Mutating a minibinder against a SnoaL-like domain-containing protein

The starting design is a 67-residue minibinder that lies across a helix and a strand of its target, a SnoaL-like domain-containing protein from Actinomycetes. All structures and binding effects here come from computation, not measurement.

Target: MPRTPQAVFADHGNRLGTGNLDLISQNYTEDAVLITPEGVLRGRQGVKDGIGRLLADLPDADWQLTPQFAGNVLFLQWTATSATHQATDGVDTFVFRDGLISAQTVRYTLTPRTA

Starting design: MKKERKPKTFSLRYFKEFREFLKKLAKKYGLSPSSPIVQLLKKIYRENFISNFLKFLEKQEKEEEEQ

Modelled complex:
């Protein structure tokens, strides 16, 4: 049986913690799309490109996650704080299919941390 | 009227602390990233994290279904 959306998302959080983009991208369908304000990134390579930018923007961040599931759709509000930068307005949508992530939107504003 | 529901927040700080711990341990004992003990500790950490995070997510789903 395919993993539930909750199980997939929990594993996504785990894989993000490794920083391993190949491992992260394998939680997505081969035809997945990652939609950002800068454009649409396609396939597992598109996912690696987009997630790679997020992790570079916010390295070793402390995260706060507020998820809300409706069936195979997740609305995720988040904040992230790194040593130098923060995002206080993070919002993602995830769509799950067959135990994998098939689509994701992501939006956040990167700002310098106030000391 | 019934109590209003608010979505709950989960904090992800364990990765940073665990990486620092593992770094200190590896340095103290000369362990490589591929060593069996390092791999075992990573596996245990990830299994525990997944279990706790999933419990949180399932509690959120259950509360949403009750609306």
């Amino acid at each position: 049986m395919p993993r539930t959306p909750q199980a997939v998302f929990a594993d996504h959080g785990n894989r993000l913690g490794t920083g391993n983009l190949d491992l992260i991208s394998q939680n997505y369908t081969e035809d997945a799309v990652l939609i950002t304000p800068e454009g649409v990134l396609r396939g597992r390579q598109g996912v690696k490109d987009g997630i790679g930018r997020l992790l570079a923007d916010l390295p070793d961040a402390d995260w706060q996650l507020t998820p809300q599931f409706a069936g195979n759709v997740l609305f995720l509000q988040w904040t992230a704080t790194s040593a130098t930068h923060q995002a206080t307005d993070g919002v993602d949508t995830f769509v799950f299919r067959d135990g994998l992530i098939s689509a994701q939107t992501v939006r956040y504003t990167l700002t310098p941390r106030t000391a | 009227m019934k109590k209003e529901r608010k979505p709950k927040t989960f904090s992800l700080r364990y990765f940073k602390e665990f990486r620092e711990f593992l770094k200190k341990l590896a340095k103290k004992y000369g362990l490589s990233p591929s060593s069996p003990i390092v791999q075992l500790l990573k596996k245990i950490y990830r299994e525990n994290f997944i279990s706790n995070f999933l419990k949180f997510l399932e509690k959120q789903e259950k509360e949403e279904e009750e609306q």

The binder's loop residues Phe10 and Leu12 form backbone hydrogen bonds with the target strand at Leu65 and Trp63. The binder's first helix sits by target Gly13, Gly17, Asp60 and Asp62. Its second helix lays Phe49, Ile50, Phe53, Leu54 and Leu57 along the target helix. Below, residues belong to the binder unless marked as the target's.

Q: Loop residue Leu12 rests against target Trp63 and Leu65. What does Leu12 to Met do?

A: The predicted effect is neutral, so Leu stays. Met keeps the same packing and backbone hydrogen bond, which suggests that either hydrophobic side chain can cover this part of the strand.

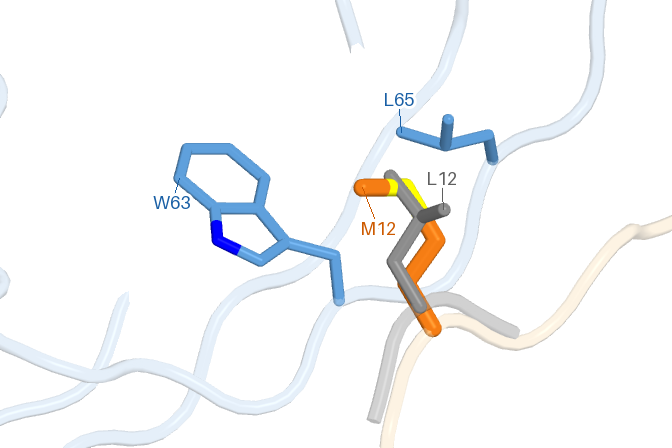
Leu12 to Met, with the old side chain in gray, the new one in orange, and target Trp63 and Leu65 in blue. In every panel, a dashed line is a polar contact in that particular model; the description keeps to bonds found in a majority of the models.

Q: Phe53, in the second helix, covers target Phe9, Ala10 and Leu65. What about Phe53 to Met?

A: Expected affinity is about the same, and Phe stays. Met no longer reaches target Leu65, and Leu57 loses target Phe9 and Ala10, while Leu54 picks up that alanine. The patch seems to tolerate some repacking.

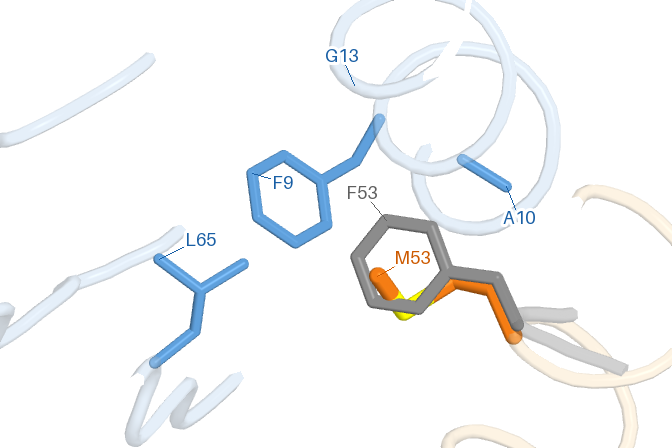
Phe53 to Met beside target Phe9, Ala10, Gly13 and Leu65.

Q: Phe15, in the first helix, lies on target Gly13 and Gly17, and Arg46, in the second, touches target Asn14. How do Phe15 to Gln and Arg46 to Glu fare together?

A: The pair is computed to be favorable and is carried forward. Gln15 hydrogen-bonds to the backbone of target Asn14, a residue that Glu46 also touches. Lys16 gains a hydrogen bond to the backbone of target Asp60, while Arg13 stops packing against target Asp62. A polar side chain may suit the accessible backbone near the glycines, but neither mutation can be credited alone.

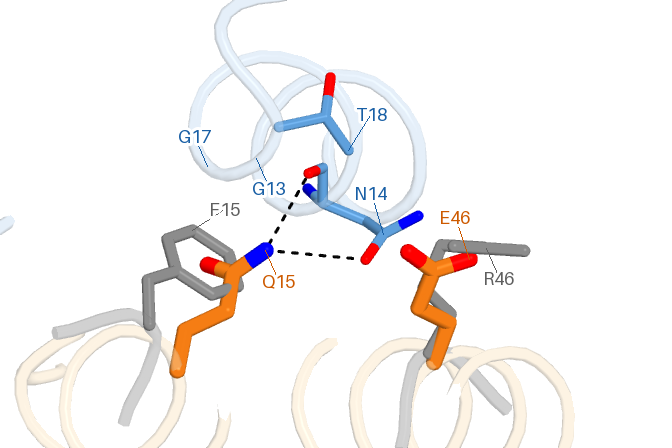
Phe15 to Gln and Arg46 to Glu near target Gly13, Asn14, Gly17 and Thr18.

Q: Tyr45, in the second helix, makes no lasting contact with the target. What follows from Tyr45 to Phe?

A: The predicted effect is positive, making this the best design so far. Phe, which lacks only the hydroxyl, also stays off the target, so the contacts do not explain the gain.

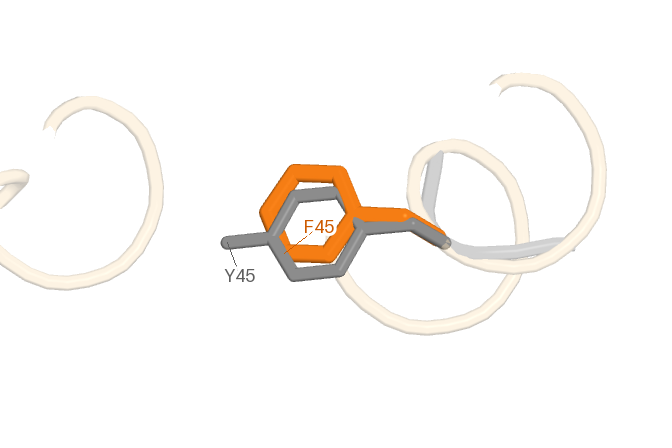
Tyr45 to Phe, with no target residue near enough to draw.

Q: Gln15 now hydrogen-bonds to the target backbone at Gly13 and Asn14, and Phe53 covers target Phe9, Ala10 and Leu65. What happens with Gln15 to Arg and Phe53 to Leu?

A: This variant is expected to reduce affinity sharply and is dropped. Arg15 bonds to target Asn14 and touches target Gly17, but Leu53 reaches only target Ala10, and Lys16 loses its bonds to target Asp60 and Asp62. Thinner hydrophobic packing, an extra positive charge beside Lys16, or both could be responsible.

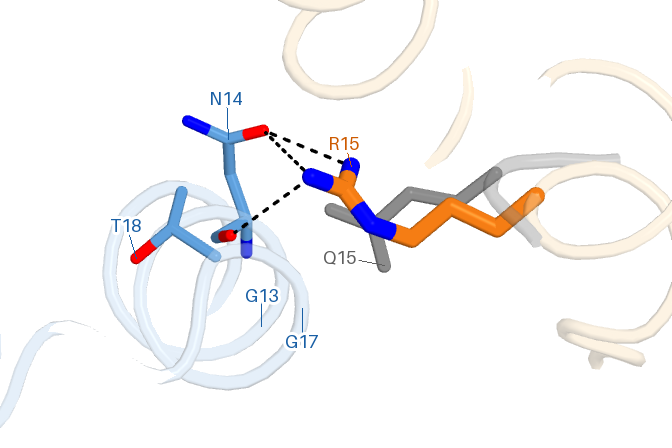
Gln15 to Arg beside target Gly13, Asn14, Gly17 and Thr18.

Q: Leu57, in the second helix, nestles among target Gln6, Phe9, Ala10, Pro67 and Phe69. How does Leu57 to Phe fare?

A: It is computed to be strongly unfavorable, so Leu stays. The binder can no longer be placed reliably on the target. The ring is probably too bulky for this niche between helix and strand.

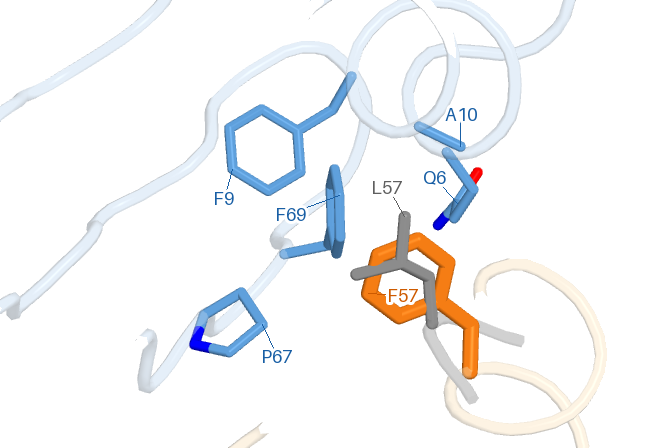
Leu57 to Phe among target Gln6, Phe9, Ala10, Pro67 and Phe69.

Q: Ser51, also in the second helix, has no regular partner on the target. What does Ser51 to Lys do?

A: It is expected to enhance affinity and is kept. Lys finds no regular partner either, leaving the gain unexplained by contacts. Its greater tendency to form a helix is one possible cause.

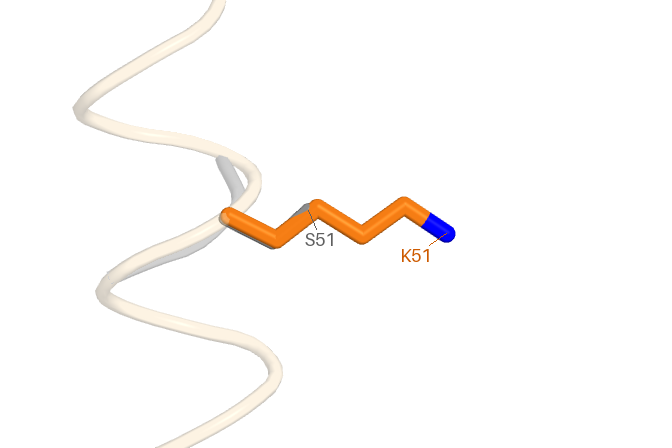
Ser51 to Lys, with no target residue close enough to show.

Q: Its neighbor Ile50 leans on target Asp11 and Asn14. What about Ile50 to Lys?

A: The predicted effect is negative, and Ile stays. Lys keeps both contacts and even adds a salt bridge to target Asp11. A surface charge pair may not repay the loss of a compact, branched side chain.

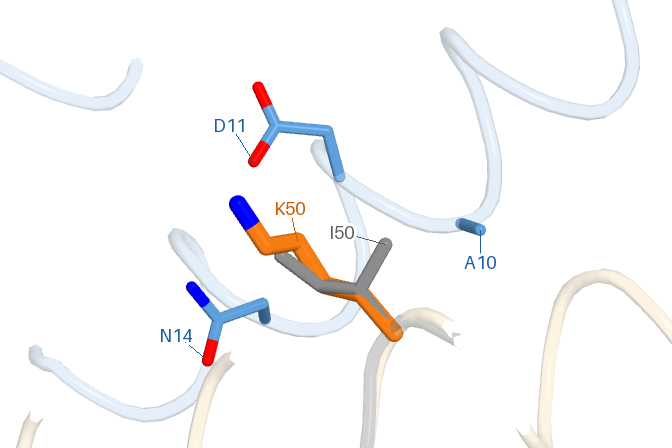
Ile50 to Lys beside target Ala10, Asp11 and Asn14.

Q: Gln15 bonds to the backbone of target Gly13 and Asn14. What comes of Gln15 to Leu?

A: Predicted affinity hardly moves, and Gln remains. Leu only grazes those residues, Arg19 loses target Gly17 and Thr18, and Phe49 loses target Gly13. The hydrogen bonds from position 15 therefore appear dispensable.

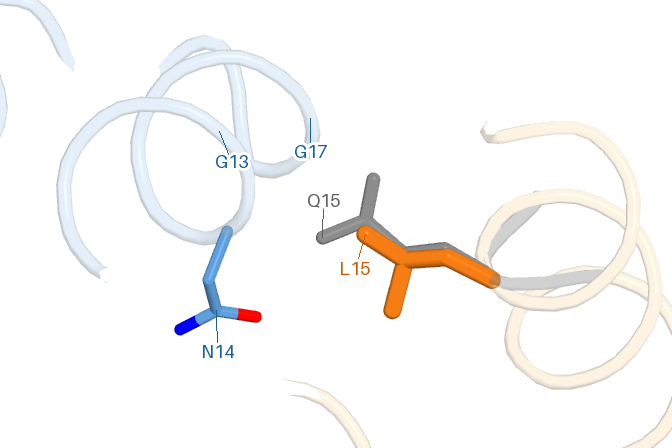
Gln15 to Leu near target Gly13, Asn14 and Gly17.

Q: With Ile50 against target Asp11 and Asn14, how does Ile50 to Met fare?

A: The mutation is computed to be unfavorable and is discarded. Met holds both contacts and also reaches target Ala10. Like Lys, it is long and flexible, so shape may matter more here than added contact.

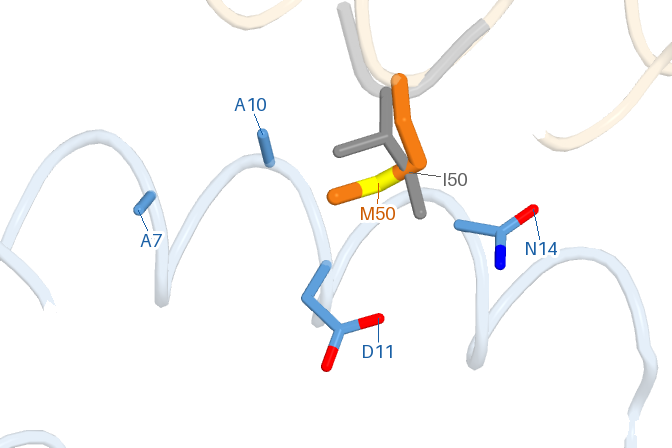
Ile50 to Met beside target Ala7, Ala10, Asp11 and Asn14.

Q: In the second helix, Phe49 covers target Gly13 and Asn14, and Leu54 meets target Gln6 and Ala7. What do Phe49 to Leu and Leu54 to Gly do?

A: Their predicted effect is strongly negative, and neither is kept. No dependable bound arrangement emerges. Both mutations remove hydrophobic surface, and Gly may also loosen the helix, but their shares cannot be separated.

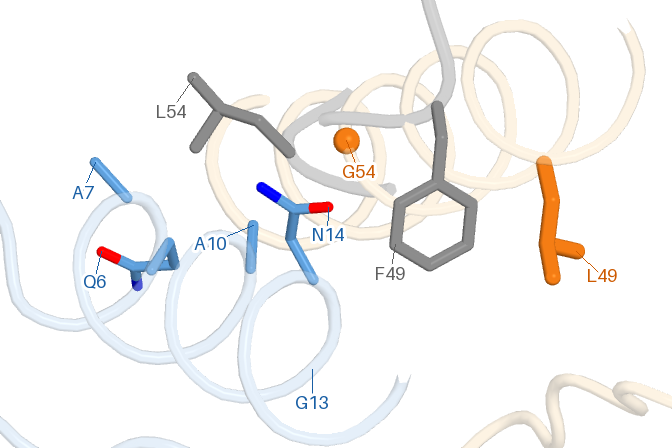
Phe49 to Leu and Leu54 to Gly along target Gln6, Ala7, Ala10, Gly13 and Asn14.

Q: Lys16, in the first helix, bonds to the backbone of target Asp60 and forms a salt bridge with target Asp62, while Leu57 fills its niche. What about Lys16 to His with Leu57 to Ile?

A: The variant is expected to reduce affinity greatly and is set aside. His16 merely rests on target Asp60, Ile57 retains only target Gln6 and Phe69, and Arg19 leaves target Thr18. Lost polar bonds and a poorer fit in the niche may both contribute.

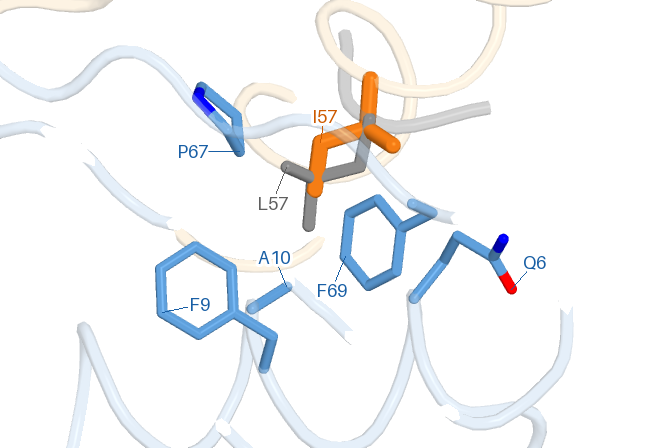
Leu57 to Ile among target Gln6, Phe9, Ala10, Pro67 and Phe69.

Q: Ile50 touches target Asp11 and Asn14, and Glu64, late in the second helix, brushes target Pro67, Gln68 and Phe69. What follows from Ile50 to Val and Glu64 to Asp?

A: The computed result is essentially unchanged, so neither is adopted. Val50 keeps target Asn14, and Asp64 just skims target Phe69. Val branches close to the backbone as Ile does, which may be why it seems better tolerated than Lys or Met.

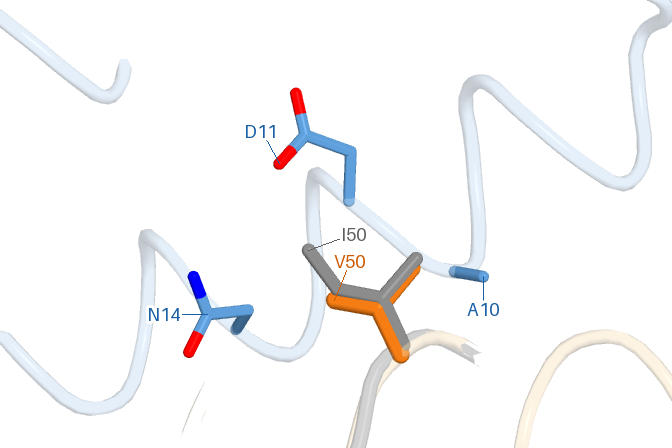
Ile50 to Val beside target Ala10, Asp11 and Asn14.

Q: In the second helix, Glu58 grazes target Gln6 and Glu61 hydrogen-bonds to it. How do Glu58 to Met and Glu61 to Tyr fare?

A: The predicted effect is neutral, and the best design so far stands. Both new side chains pack against target Gln6, and Tyr61 adds target Phe69. The extra packing may simply offset the lost hydrogen bond.

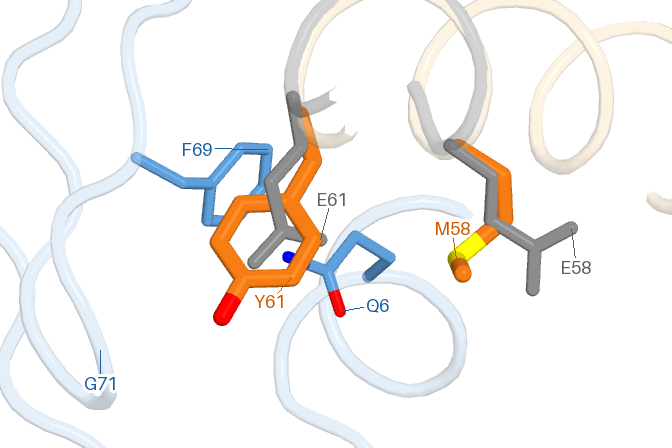
Glu58 to Met and Glu61 to Tyr near target Gln6, Phe69 and Gly71.

Q: Gln15 bonds to target Gly13 and Asn14, and Lys16 to target Asp60 and Asp62. What happens with Gln15 to His and Lys16 to Tyr?

A: The pair is computed to be unfavorable and is dropped. His15 bonds to target Asn14, and the loop gains contacts with the target strand. However, Tyr16 only packs against target Asp60, and Arg19 loses its hydrogen bonds to target Asn14. Removing a positive charge beside the aspartates is a plausible cause, though it is not isolated.

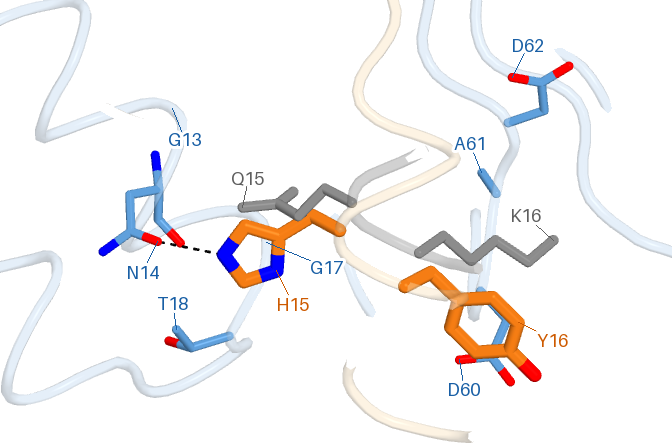
Gln15 to His and Lys16 to Tyr near target Asn14, Gly17, Asp60 and Asp62.

Q: Arg13, in the first helix, forms a salt bridge with target Asp62, and Gln60, in the second, bonds to the backbone of target Pro67. What do Arg13 to Thr and Gln60 to Asp do?

A: They are expected to reduce affinity by a wide margin, so both are discarded. Thr13 has no lasting target contact, and Asp60 scarcely reaches target Pro67. Thr9 also loses target Gln64 and Thr66, and Arg19 its bond to the backbone of target Asn14. The shorter side chains probably release both ends of the target strand.

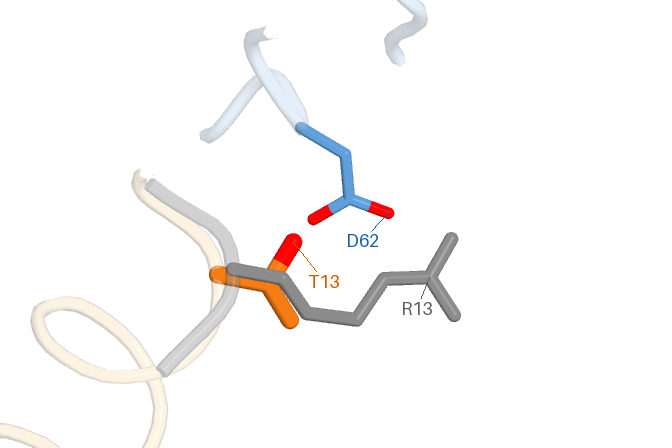
Arg13 to Thr beside target Asp62.

Q: Gln15 bonds to target Gly13 and Asn14, and Phe53 sits on target Phe9, Ala10 and Leu65. What about Gln15 to Phe with Phe53 to Met?

A: The predicted effect is negative, and the variant is not kept. Phe15 touches only target Gly17, and Met53 misses target Leu65. Arg19 loses a hydrogen bond to target Asn14, and Leu57 loses target Ala10. Since Met53 is neutral in the starting design, suspicion falls on Phe15, although the surrounding sequence now differs.

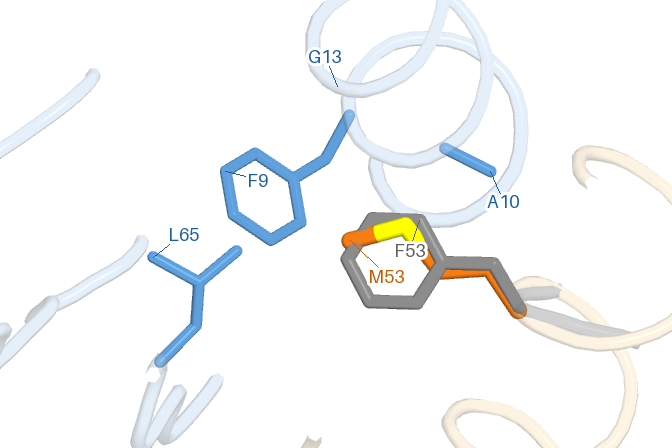
Phe53 to Met against target Phe9, Ala10, Gly13 and Leu65.

Q: Glu61 hydrogen-bonds to target Gln6, and Glu64 lightly touches target Pro67, Gln68 and Phe69. What comes of Glu61 to His and Glu64 to Gln?

A: The pair is computed to be favorable and is kept. His61 packs against target Gln6 and Phe69, and the binder's Gln64 touches and hydrogen-bonds to target Gln68. Ser11 gains a hydrogen bond to the target's own Gln64, while Gln15 loses its bond to target Asn14. Because Tyr61 packs similarly in a neutral variant, the bond to target Gln68 may be the difference, but neither mutation is tested alone.

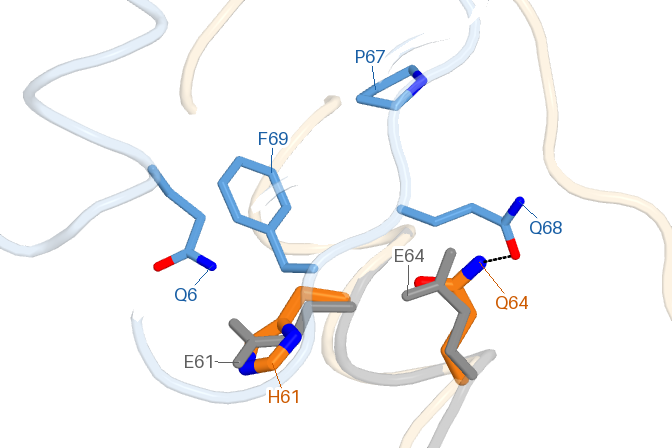
Glu61 to His and Glu64 to Gln near target Gln6, Pro67, Gln68 and Phe69.

The best design overall combines Phe15 to Gln, Tyr45 to Phe, Arg46 to Glu, Ser51 to Lys, Glu61 to His and Glu64 to Gln. It is computed to be far more favorable than the start, with a confidently predicted interface.

Final design: MKKERKPKTFSLRYQKEFREFLKKLAKKYGLSPSSPIVQLLKKIFEENFIKNFLKFLEKQHKEQEEQ

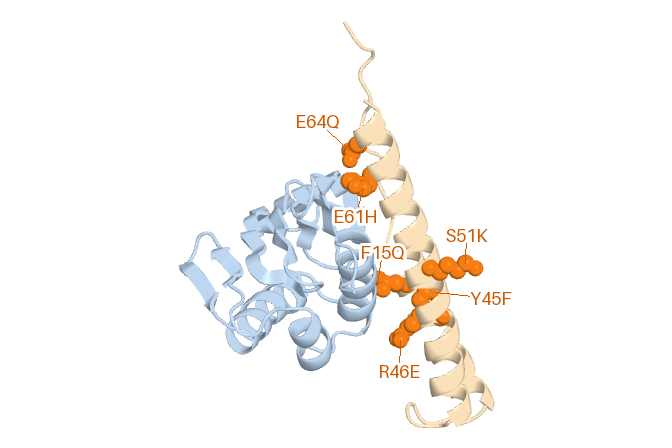
The final complex, with the target in pale blue, the binder in pale orange and the mutated side chains as orange spheres.

Against this target, the predictions favor a closely fitted hydrophobic face on the second helix. That means Leu at 57, a compact branched residue such as Ile at 50, Phe or possibly Met at 53, and probably Phe at 49 and Leu at 54. Just off the interface, they prefer Phe at 45 and Lys at 51.

Around that face, the favored designs pair the loop backbone with the target strand, with Leu or Met at 12, and keep the positive Arg13 and Lys16 near target Asp60 and Asp62. They also have Gln or Leu at 15 alongside Glu46, and Gln60, His61 and Gln64 by target Pro67 through Phe69.

The predictions argue against Phe at 57 and long, flexible side chains at 50, even ones that add contacts. On the evidence of paired mutations, they also discourage trimming the hydrophobic face or giving up the charges and hydrogen bonds at the ends of the target strand.